The starting design is a nanobody modelled against a DUF4926 domain-containing protein from Eubacteriales. Its CDR1 lies across hydrophobic side chains, CDR2 reaches an acidic patch, and CDR3 and the framework meet the target's N-terminal loop. Nothing here rests on measured binding: every structure and outcome is computed.

Target: MYYKQVMLYAVRTPCGEDVIEGEFVGVRTKSGNEYYGILYDVGSEELKVVVVTDSDKEVSIKYSDIESLSPESKDF

Starting design: QVQLAESGGGLVQPGGSLRLSCSASGGILVFIIEGWYRQAPGKQRELVASINPNSRGITNYADSVKGRFTISRDNVEKRVYLEMNNLKPEDTAVYYCNADTRRSEYWGQGTQVTVSS

Here is the predicted structure of the unmutated complex.
């Protein structure tokens, strides 16, 4: 086991929650799409989600298209 | 379950080059840090290079390999590479791929790199 430097960004939701890269999230878009997966690669204008049902698929979602974003628990 | 597999090791002369590759399979593959470690006989395993796998691509290198080794990631194929140039006898070691999710750490089985005349 080694100590490792990691660089994780968070997206701050309108409700003031910080959701960190690597967490499970649910995202509903204004166009009516719903995505469930792992938050990945938080950028300045968009974020990516690796979809749970197809881990090879990444979806990029612009912040302007987000209706809601919430952290989800995969196993509780 | 996640499994890591290395390839590209071998025997090379001093001053030569090798390219190591690491692939991951099984489960949901969202790593927050990936890297290469090496272990020479009788020595502790040490960091060679690490990369943040997101678009920021932040990298770190051991001082002994800076300028000679390059870590990179193909985000489409989800492979991590270590390009090793100007190899020296002291680079001889077993090289291990390593990757962490938020919750777990994974290791490959290792690939031997030998730098000898």

Numbering is sequential along each chain, with no antibody scheme applied. All mutations are in the binder, and each variant is compared with the baseline, the best design so far.

## Variant 1

Q: Pro53 makes a backbone hydrogen bond to target Tyr40, Arg56 contacts target Tyr9 and Glu21, and Asp100 and Glu105 form salt bridges with target Lys4. What follows from Pro53→Ala, Arg56→Ser, Asp100→Pro and Glu105→Arg?

A: Predicted binding is much weaker, with no reliable pose. The acids around target Lys4 are gone and a positive charge takes one place, a likely source of repulsion.

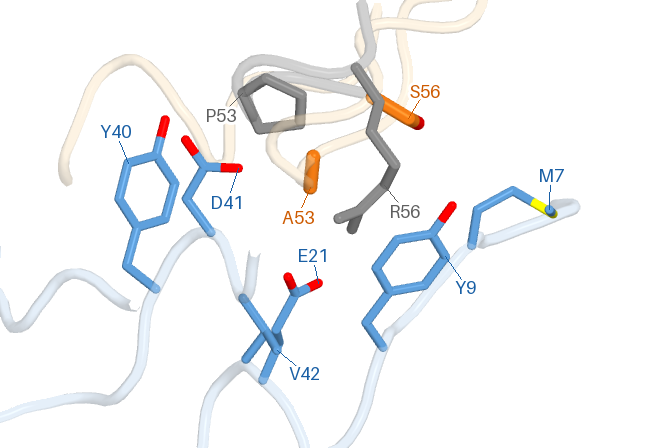
Arg56→Ser and Pro53→Ala on the baseline pose near target Tyr9, Glu21 and Tyr40, with old side chains gray, new ones orange and target residues blue. The close-ups each come from a single predicted structure, whose polar contacts are dashed; only those that persist from model to model count as bonds in the text.

## Variant 2

Q: Ile32 rests against target Val6 and Leu8, Pro53 bonds to target Tyr40, and Arg103 grazes target Phe24. How do Ile32→Leu, Pro53→Val and Arg103→Ile fare?

A: Predicted affinity is lower, and the binder's placement is uncertain. Leucine branches differently from isoleucine and may fit less well, though any of the mutations could be responsible.

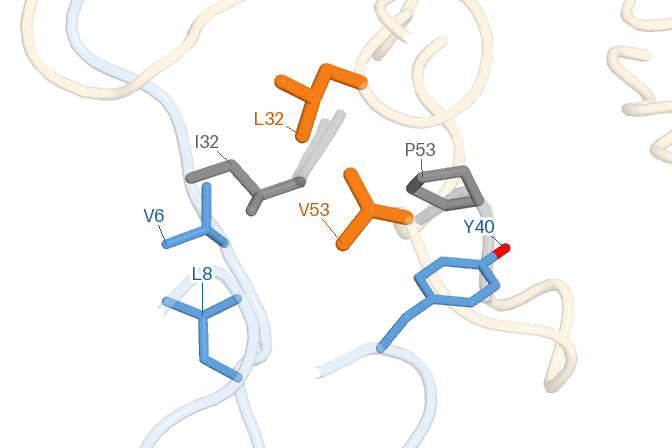
Ile32→Leu and Pro53→Val on the baseline pose, with target Val6, Leu8 and Tyr40.

## Variant 3

Q: Ile28 leans on target Val52, while Asp100 and Glu105 pair with target Lys4. What do Ile28→Thr, Asp100→Gly and Glu105→Thr do?

A: The calculation strongly disfavors them and finds no dependable pose. Neutral side chains cannot balance the lysine's charge, which probably contributes.

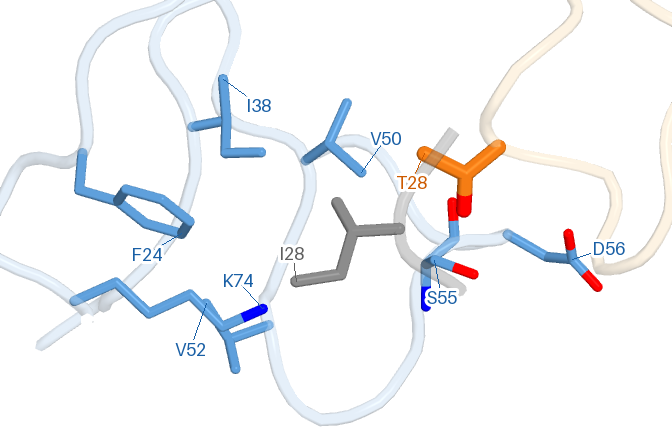
Ile28→Thr on the baseline pose, near target Ile38 and Val52.

## Variant 4

Q: Val30 sits against target Ile38, Tyr40 and Val50, Asn52 bonds to the backbone of target Met7, and Arg102 contacts target Gly22 and Glu23. What about Val30→Tyr, Asn52→Phe and Arg102→Pro?

A: Predicted binding is greatly reduced, and no clear pose emerges. Tyrosine may crowd the hydrophobic patch, and phenylalanine's side chain cannot hydrogen-bond.

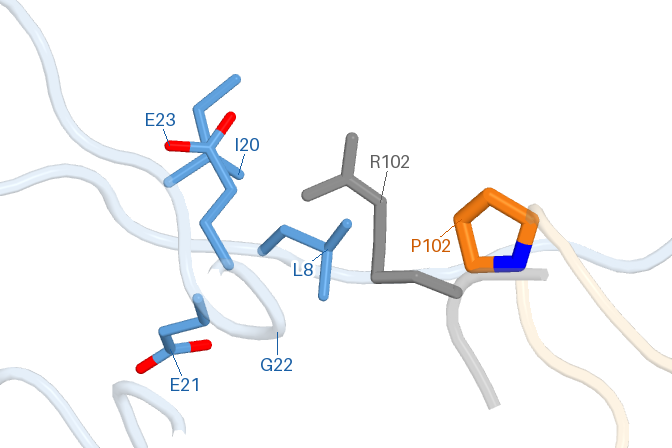
Arg102→Pro on the baseline pose, beside target Gly22 and Glu23.

## Variant 5

Q: Ile33 touches target Val6, Asn54 touches target Asp41, and Arg56 lies on target Tyr9 while pairing with Glu21. How do Ile33→Glu, Asn54→Tyr and Arg56→Trp compare?

A: Predicted affinity is far lower, without a trustworthy pose. Plausible costs are a charge next to a valine and the loss of a cation at the acidic patch.

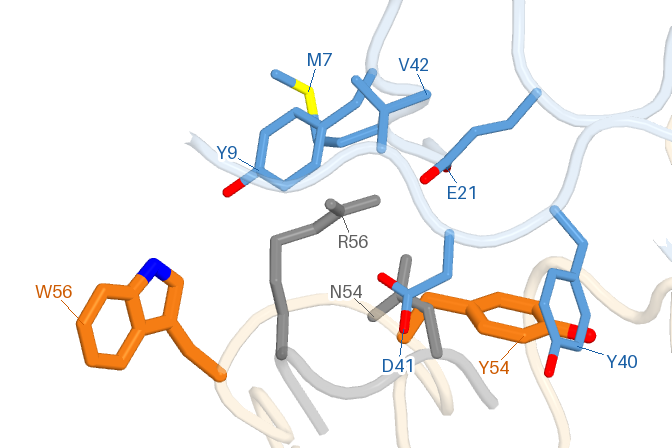
Arg56→Trp and Asn54→Tyr near target Tyr9, Glu21 and Asp41.

## Variant 6

Q: Ile28 meets target Val52, Ser55 hydrogen-bonds to target Asp41, and Asp100 and Glu105 pair with target Lys4. What comes of Ile28→Leu, Ser55→Ala, Asp100→Ile and Glu105→Asp?

A: This set is heavily disfavored by the calculation, and its pose is unresolved. Losing the Ser55 hydroxyl and the Asp100 charge may outweigh the conservative swaps.

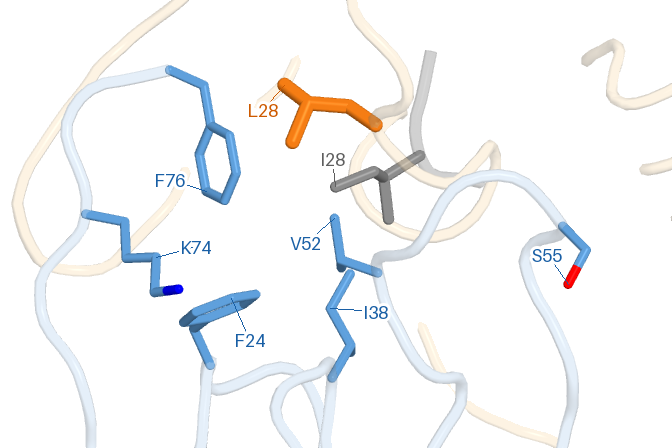
Ile28→Leu near target Phe24, Ile38 and Val52.

## Variant 7

Q: In CDR2, Asn52 bonds to target Met7, Pro53 to target Tyr40, Asn54 touches target Asp41, and Arg56 contacts target Tyr9 and Glu21. What happens with Asn52→Arg, Pro53→Thr, Asn54→Asp and Arg56→Lys?

A: Predicted binding is stronger, and this becomes the baseline. Arg52 keeps the bond to the backbone of target Met7, lies against Tyr9 and takes over the Glu21 salt bridge. Lys56 stays on target Tyr9, pairs with Asp41 and bonds to the Val42 backbone. Thr53 adds hydrogen bonding to target Tyr40, and Asp54 makes a backbone bond to it, though close to the like charges of target Glu21 and Asp41.

Elsewhere, Ile32 trades target Val6 for Glu21, Arg102 reaches target Ile20, and the Ile28 and Tyr37 contacts with the target lapse. Giving each target acid a positive partner may explain the gain, but no mutation is isolated.

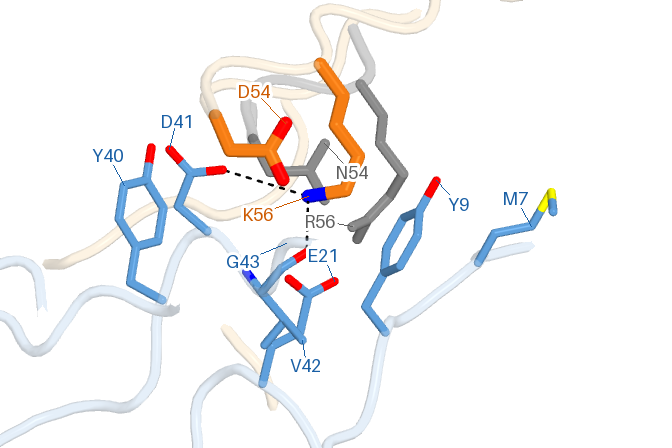
Arg56→Lys and Asn54→Asp among target Tyr9, Glu21, Tyr40, Asp41 and Val42.

## Variant 8

Q: Ile28 now has no lasting target contact, and Glu105 pairs with target Lys4. What is the effect of Ile28→Asn and Glu105→Asp?

A: Predicted binding is improved, and both mutations join the baseline. Asn28 hydrogen-bonds to target Ser55, while Asp105 keeps the salt bridge and also nestles against target Lys4. A polar residue may suit the edge of the interface, and the shorter acid may fit more closely. Glu105→Asp also appeared in variant 6, so a group's result need not describe each member.

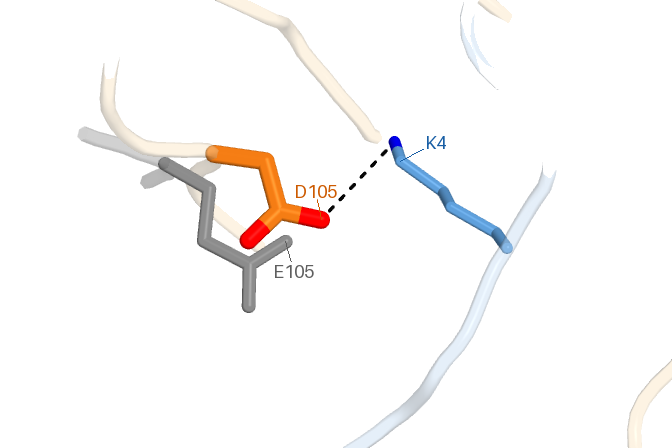
Glu105→Asp beside target Lys4.

## Variant 9

Q: Thr53 and Ser55 hydrogen-bond to target Tyr40 and Asp41 respectively, while Phe31 brushes target Tyr40 and Ile58 target Tyr9. How do Phe31→Ile, Thr53→Phe, Ser55→Asn and Ile58→Val fare?

A: Predicted affinity is much lower, and no pose is convincing. Larger residues replace the small hydroxyl side chains, perhaps disrupting a close-fitting turn.

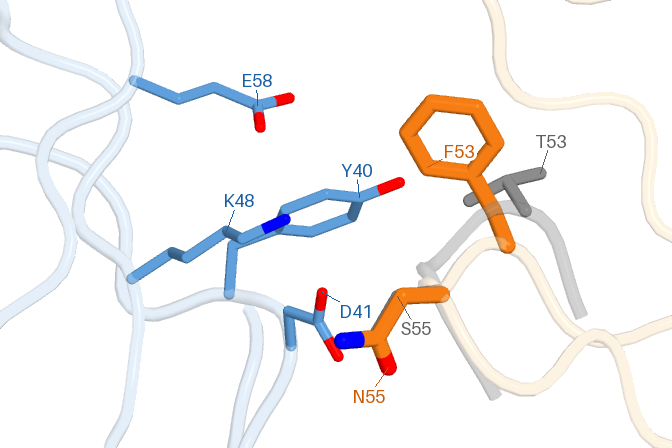
Thr53→Phe and Ser55→Asn on the baseline pose, near target Tyr40 and Asp41.

## Variant 10

Q: Asn28 bonds to target Ser55, and Lys56 engages target Tyr9, Asp41 and Val42. What do Asn28→Asp and Lys56→Thr bring?

A: Predicted binding is far weaker, with no settled pose. Threonine lacks lysine's reach and charge, which may leave the binder's Asp54 and target Asp41 repelling each other.

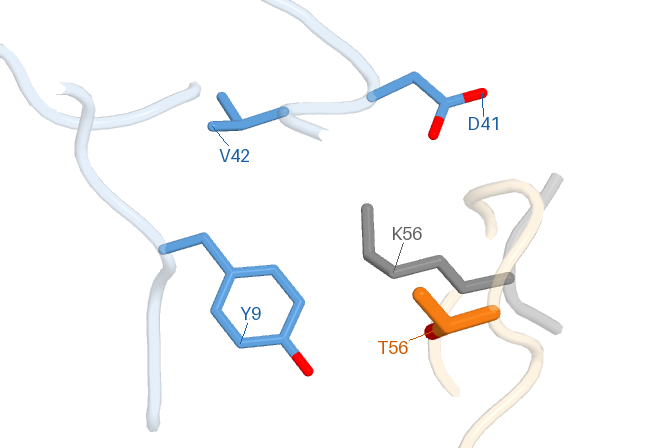
Lys56→Thr near target Tyr9, Asp41 and Val42.

## Variant 11

Q: Val30 covers target Ile38, Tyr40 and Val50, and Phe31 skims that tyrosine. Asp100 pairs with target Lys4, and Arg103 with target Glu23. What about Val30→Ala, Phe31→Ile, Asp100→Glu and Arg103→Lys?

A: The calculation disfavors the variant by a wide margin and cannot place it reliably. Charges are preserved, so shape is the likelier issue: alanine may underfill the patch, or glutamate overshoot the lysine.

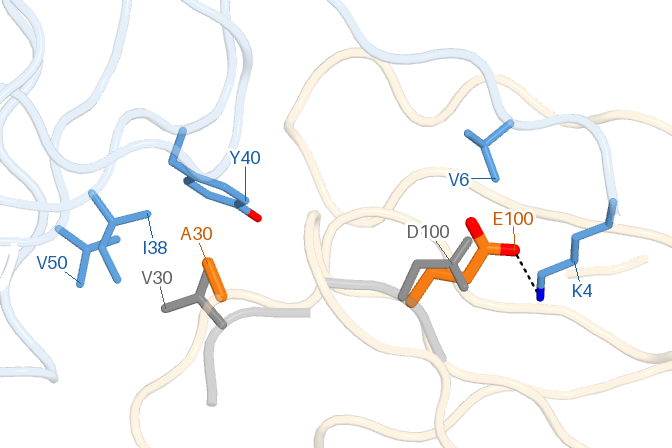
Val30→Ala and Asp100→Glu, with target Lys4, Ile38, Tyr40 and Val50.

## Variant 12

Q: Ile32 touches target Leu8 and Glu21, Asp54 sits on target Tyr40 and Asp41, Lys56 pairs with target Asp41, and Asp100 with target Lys4. What follows from Ile32→Leu, Asp54→Asn, Lys56→Arg and Asp100→Glu?

A: Predicted binding is sharply reduced, and the pose is uncertain. Removing the like charge at 54 is not enough to carry the set. These swaps look mild, and the contacts do not reveal the cause.

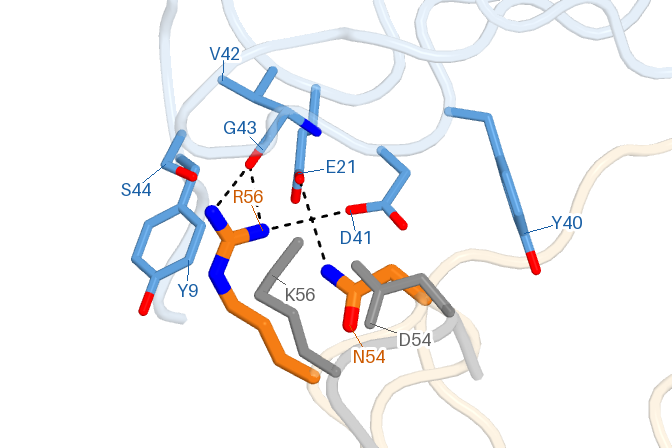
Lys56→Arg and Asp54→Asn near target Tyr9, Glu21 and Asp41.

## Variant 13

Q: Arg52 engages target Met7, Tyr9 and Glu21, and Asp54 target Tyr40 and Asp41. Asp100 pairs with target Lys4, and Arg102 spans target Ile20, Gly22 and Glu23. How do Arg52→Trp, Asp54→Glu, Asp100→Glu and Arg102→Tyr compare?

A: Predicted affinity is considerably lower, with no credible pose. Tryptophan cannot form the salt bridge to target Glu21, and a longer acid at 54 may worsen repulsion there.

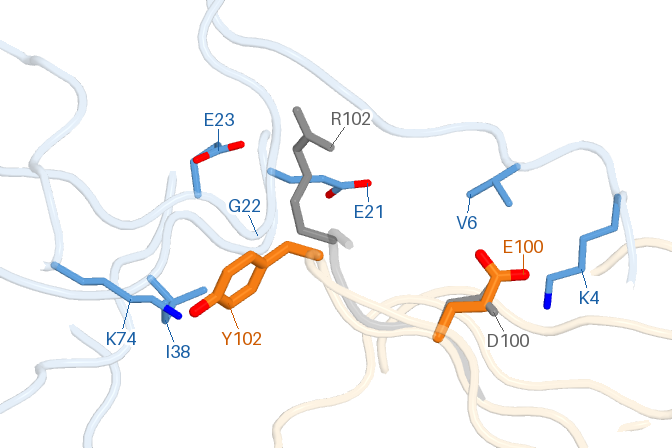
Arg102→Tyr and Asp100→Glu on the baseline pose, near target Lys4, Gly22 and Glu23.

## Variant 14

Q: Val30 lies on the hydrophobic patch, Thr53 bonds to target Tyr40, Ile58 grazes target Tyr9, and Asp100 pairs with target Lys4. What comes of Val30→Trp, Thr53→Asn, Ile58→Tyr and Asp100→Ser?

A: They are strongly disfavored by the calculation, which yields no firm pose. Tryptophan may be too large for valine's place, and serine gives up the charge at 100.

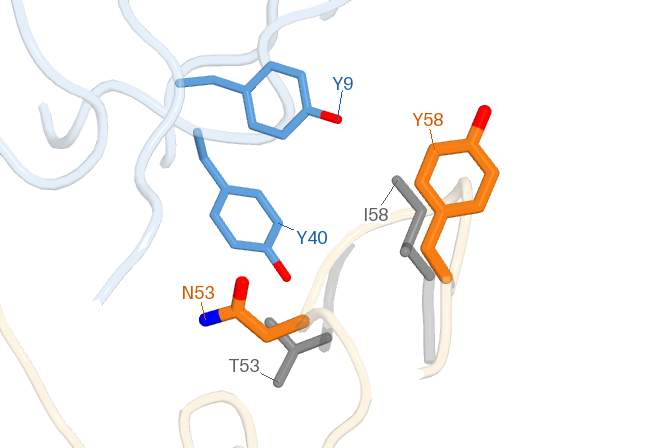
Thr53→Asn and Ile58→Tyr on the baseline pose, with target Tyr9 and Tyr40.

## Variant 15

Q: Asn28 bonds to target Ser55, the binder's own Ser55 bonds to target Asp41, and Arg102 covers target Ile20, Gly22 and Glu23. What do Asn28→Tyr, Ser55→Gln and Arg102→Lys do?

A: Predicted binding is much weaker, and placement is unreliable. Glutamine may be too long to copy serine's bonding, and lysine lacks arginine's flat face.

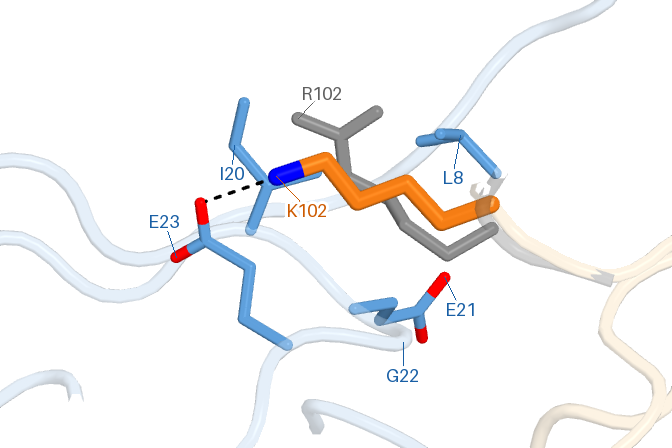
Arg102→Lys near target Ile20, Gly22 and Glu23.

## Variant 16

Q: Phe31 and Ile58 lightly touch target Tyr40 and Tyr9 respectively, and Ser55 bonds to target Asp41. What happens with Phe31→Ser, Ser55→Met and Ile58→Leu?

A: Predicted binding is greatly reduced, with no dependable pose. Methionine has no hydroxyl to offer the aspartate, making it a natural suspect, although Phe31 could also support its own loop.

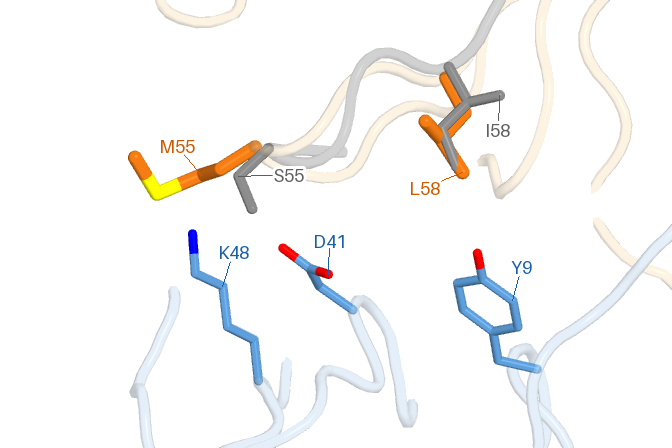
Ser55→Met and Ile58→Leu near target Tyr9 and Asp41.

## Variant 17

Q: Thr53 bonds to target Tyr40, while Ser55 and Lys56 both hold target Asp41. What is the effect of Thr53→Tyr, Ser55→Asp and Lys56→Ser?

A: Predicted affinity is far lower, and no clear pose is found. Adding an acid and removing a base beside target Asp41 probably turns attraction into repulsion.

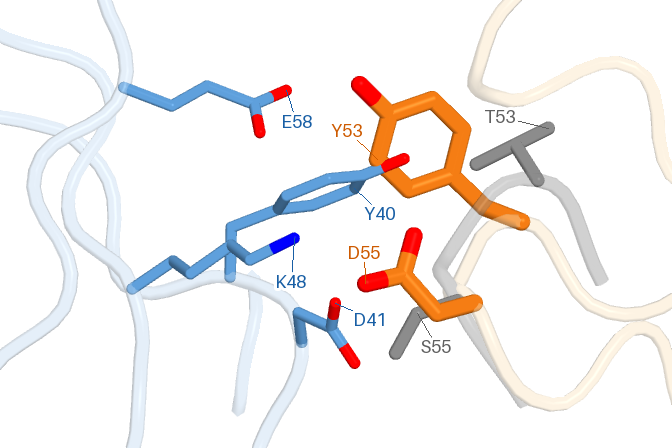
Thr53→Tyr and Ser55→Asp on the baseline pose, near target Tyr40 and Asp41.

## Variant 18

Q: Leu29 and Ser104 have no lasting target contacts, while Arg102 lies across target Ile20, Gly22 and Glu23, forming a salt bridge with the last. How do Leu29→Ser, Arg102→Tyr and Ser104→Arg fare?

A: The calculation favors this variant, which becomes the baseline. Tyr102 covers the same target residues without the salt bridge, and Ser29 and Arg104 make no persistent contact. Ile32 gains target Tyr40, Asp100 gains target Val6, and Arg45 gains a hydrogen bond to target Tyr2. The Asn28 bond and the Arg103 salt bridge disappear.

A flat ring may suit the surface left open by target Gly22. Credit remains shared, however, and the same tyrosine did not rescue variant 13.

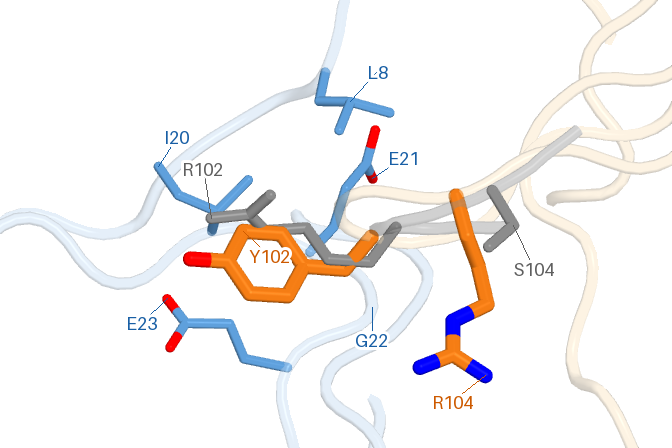
Arg102→Tyr and Ser104→Arg, with target Ile20, Gly22 and Glu23.

## Variant 19

Q: Ile33 brushes target Val6, Met7 and Leu8, and Tyr102 rests on target Ile20, Gly22 and Glu23. What follows from Ile33→Leu and Tyr102→Asn?

A: Predicted binding is much weaker. Leu33 holds no stable contact, and Asn102 shifts to target Leu8, Glu21 and Gly22, bonding to the Glu21 backbone. Arg103 regains its salt bridge to target Glu23, but Ile32 loses target Leu8 and Asp100 loses target Val6. The new polar contacts apparently fail to repay the lost packing.

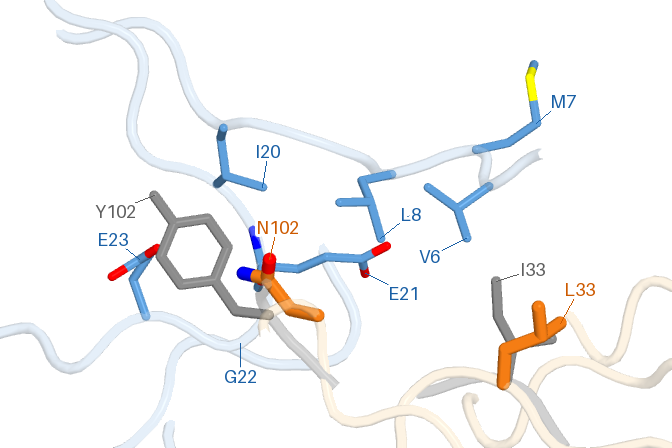
Tyr102→Asn and Ile33→Leu near target Val6, Leu8, Glu21 and Gly22.

## The final design

The best design is variant 18, which also carries the mutations of variants 7 and 8. Its predicted binding is far stronger than the starting design's, and its interface is modelled with confidence.

Final design: QVQLAESGGGLVQPGGSLRLSCSASGGNSVFIIEGWYRQAPGKQRELVASIRTDSKGITNYADSVKGRFTISRDNVEKRVYLEMNNLKPEDTAVYYCNADTYRRDYWGQGTQVTVSS

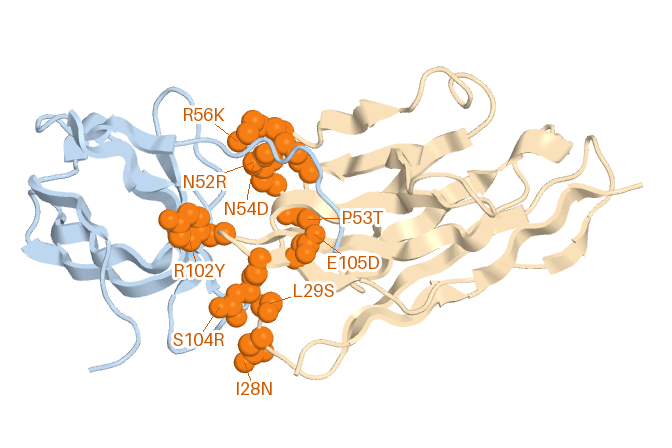
The whole final complex, with the target pale blue, the binder pale orange and side chains that differ from the start as orange spheres.

## What the target wants

The predictions favor a CDR2 matched to the acidic patch: long, positive Arg52 and Lys56 for target Glu21 and Asp41, both lying against Tyr9. Between them, compact polar Thr53, Asp54 and Ser55 hydrogen-bond to target Tyr40 and Asp41.

In CDR1, they favor medium, branched hydrophobic residues, with Val30 on target Ile38, Tyr40 and Val50, and Ile32 on target Leu8, Glu21 and Tyr40. In CDR3, short acids at 100 and 105 join Asn98 around target Lys4, and a broad side chain at 102, here tyrosine, covers target Ile20, Gly22 and Glu23. Framework Arg45 and Lys78 add contacts with target Tyr2 and Asp56 respectively.

The calculation disfavors every variant that changes the binder's Val30, Ser55 or Asp100. It also argues against large aromatics in the CDR2 turn and against removing the positive charge at 56. Because mutations were always made in groups, these are predicted patterns rather than separate effects of each residue.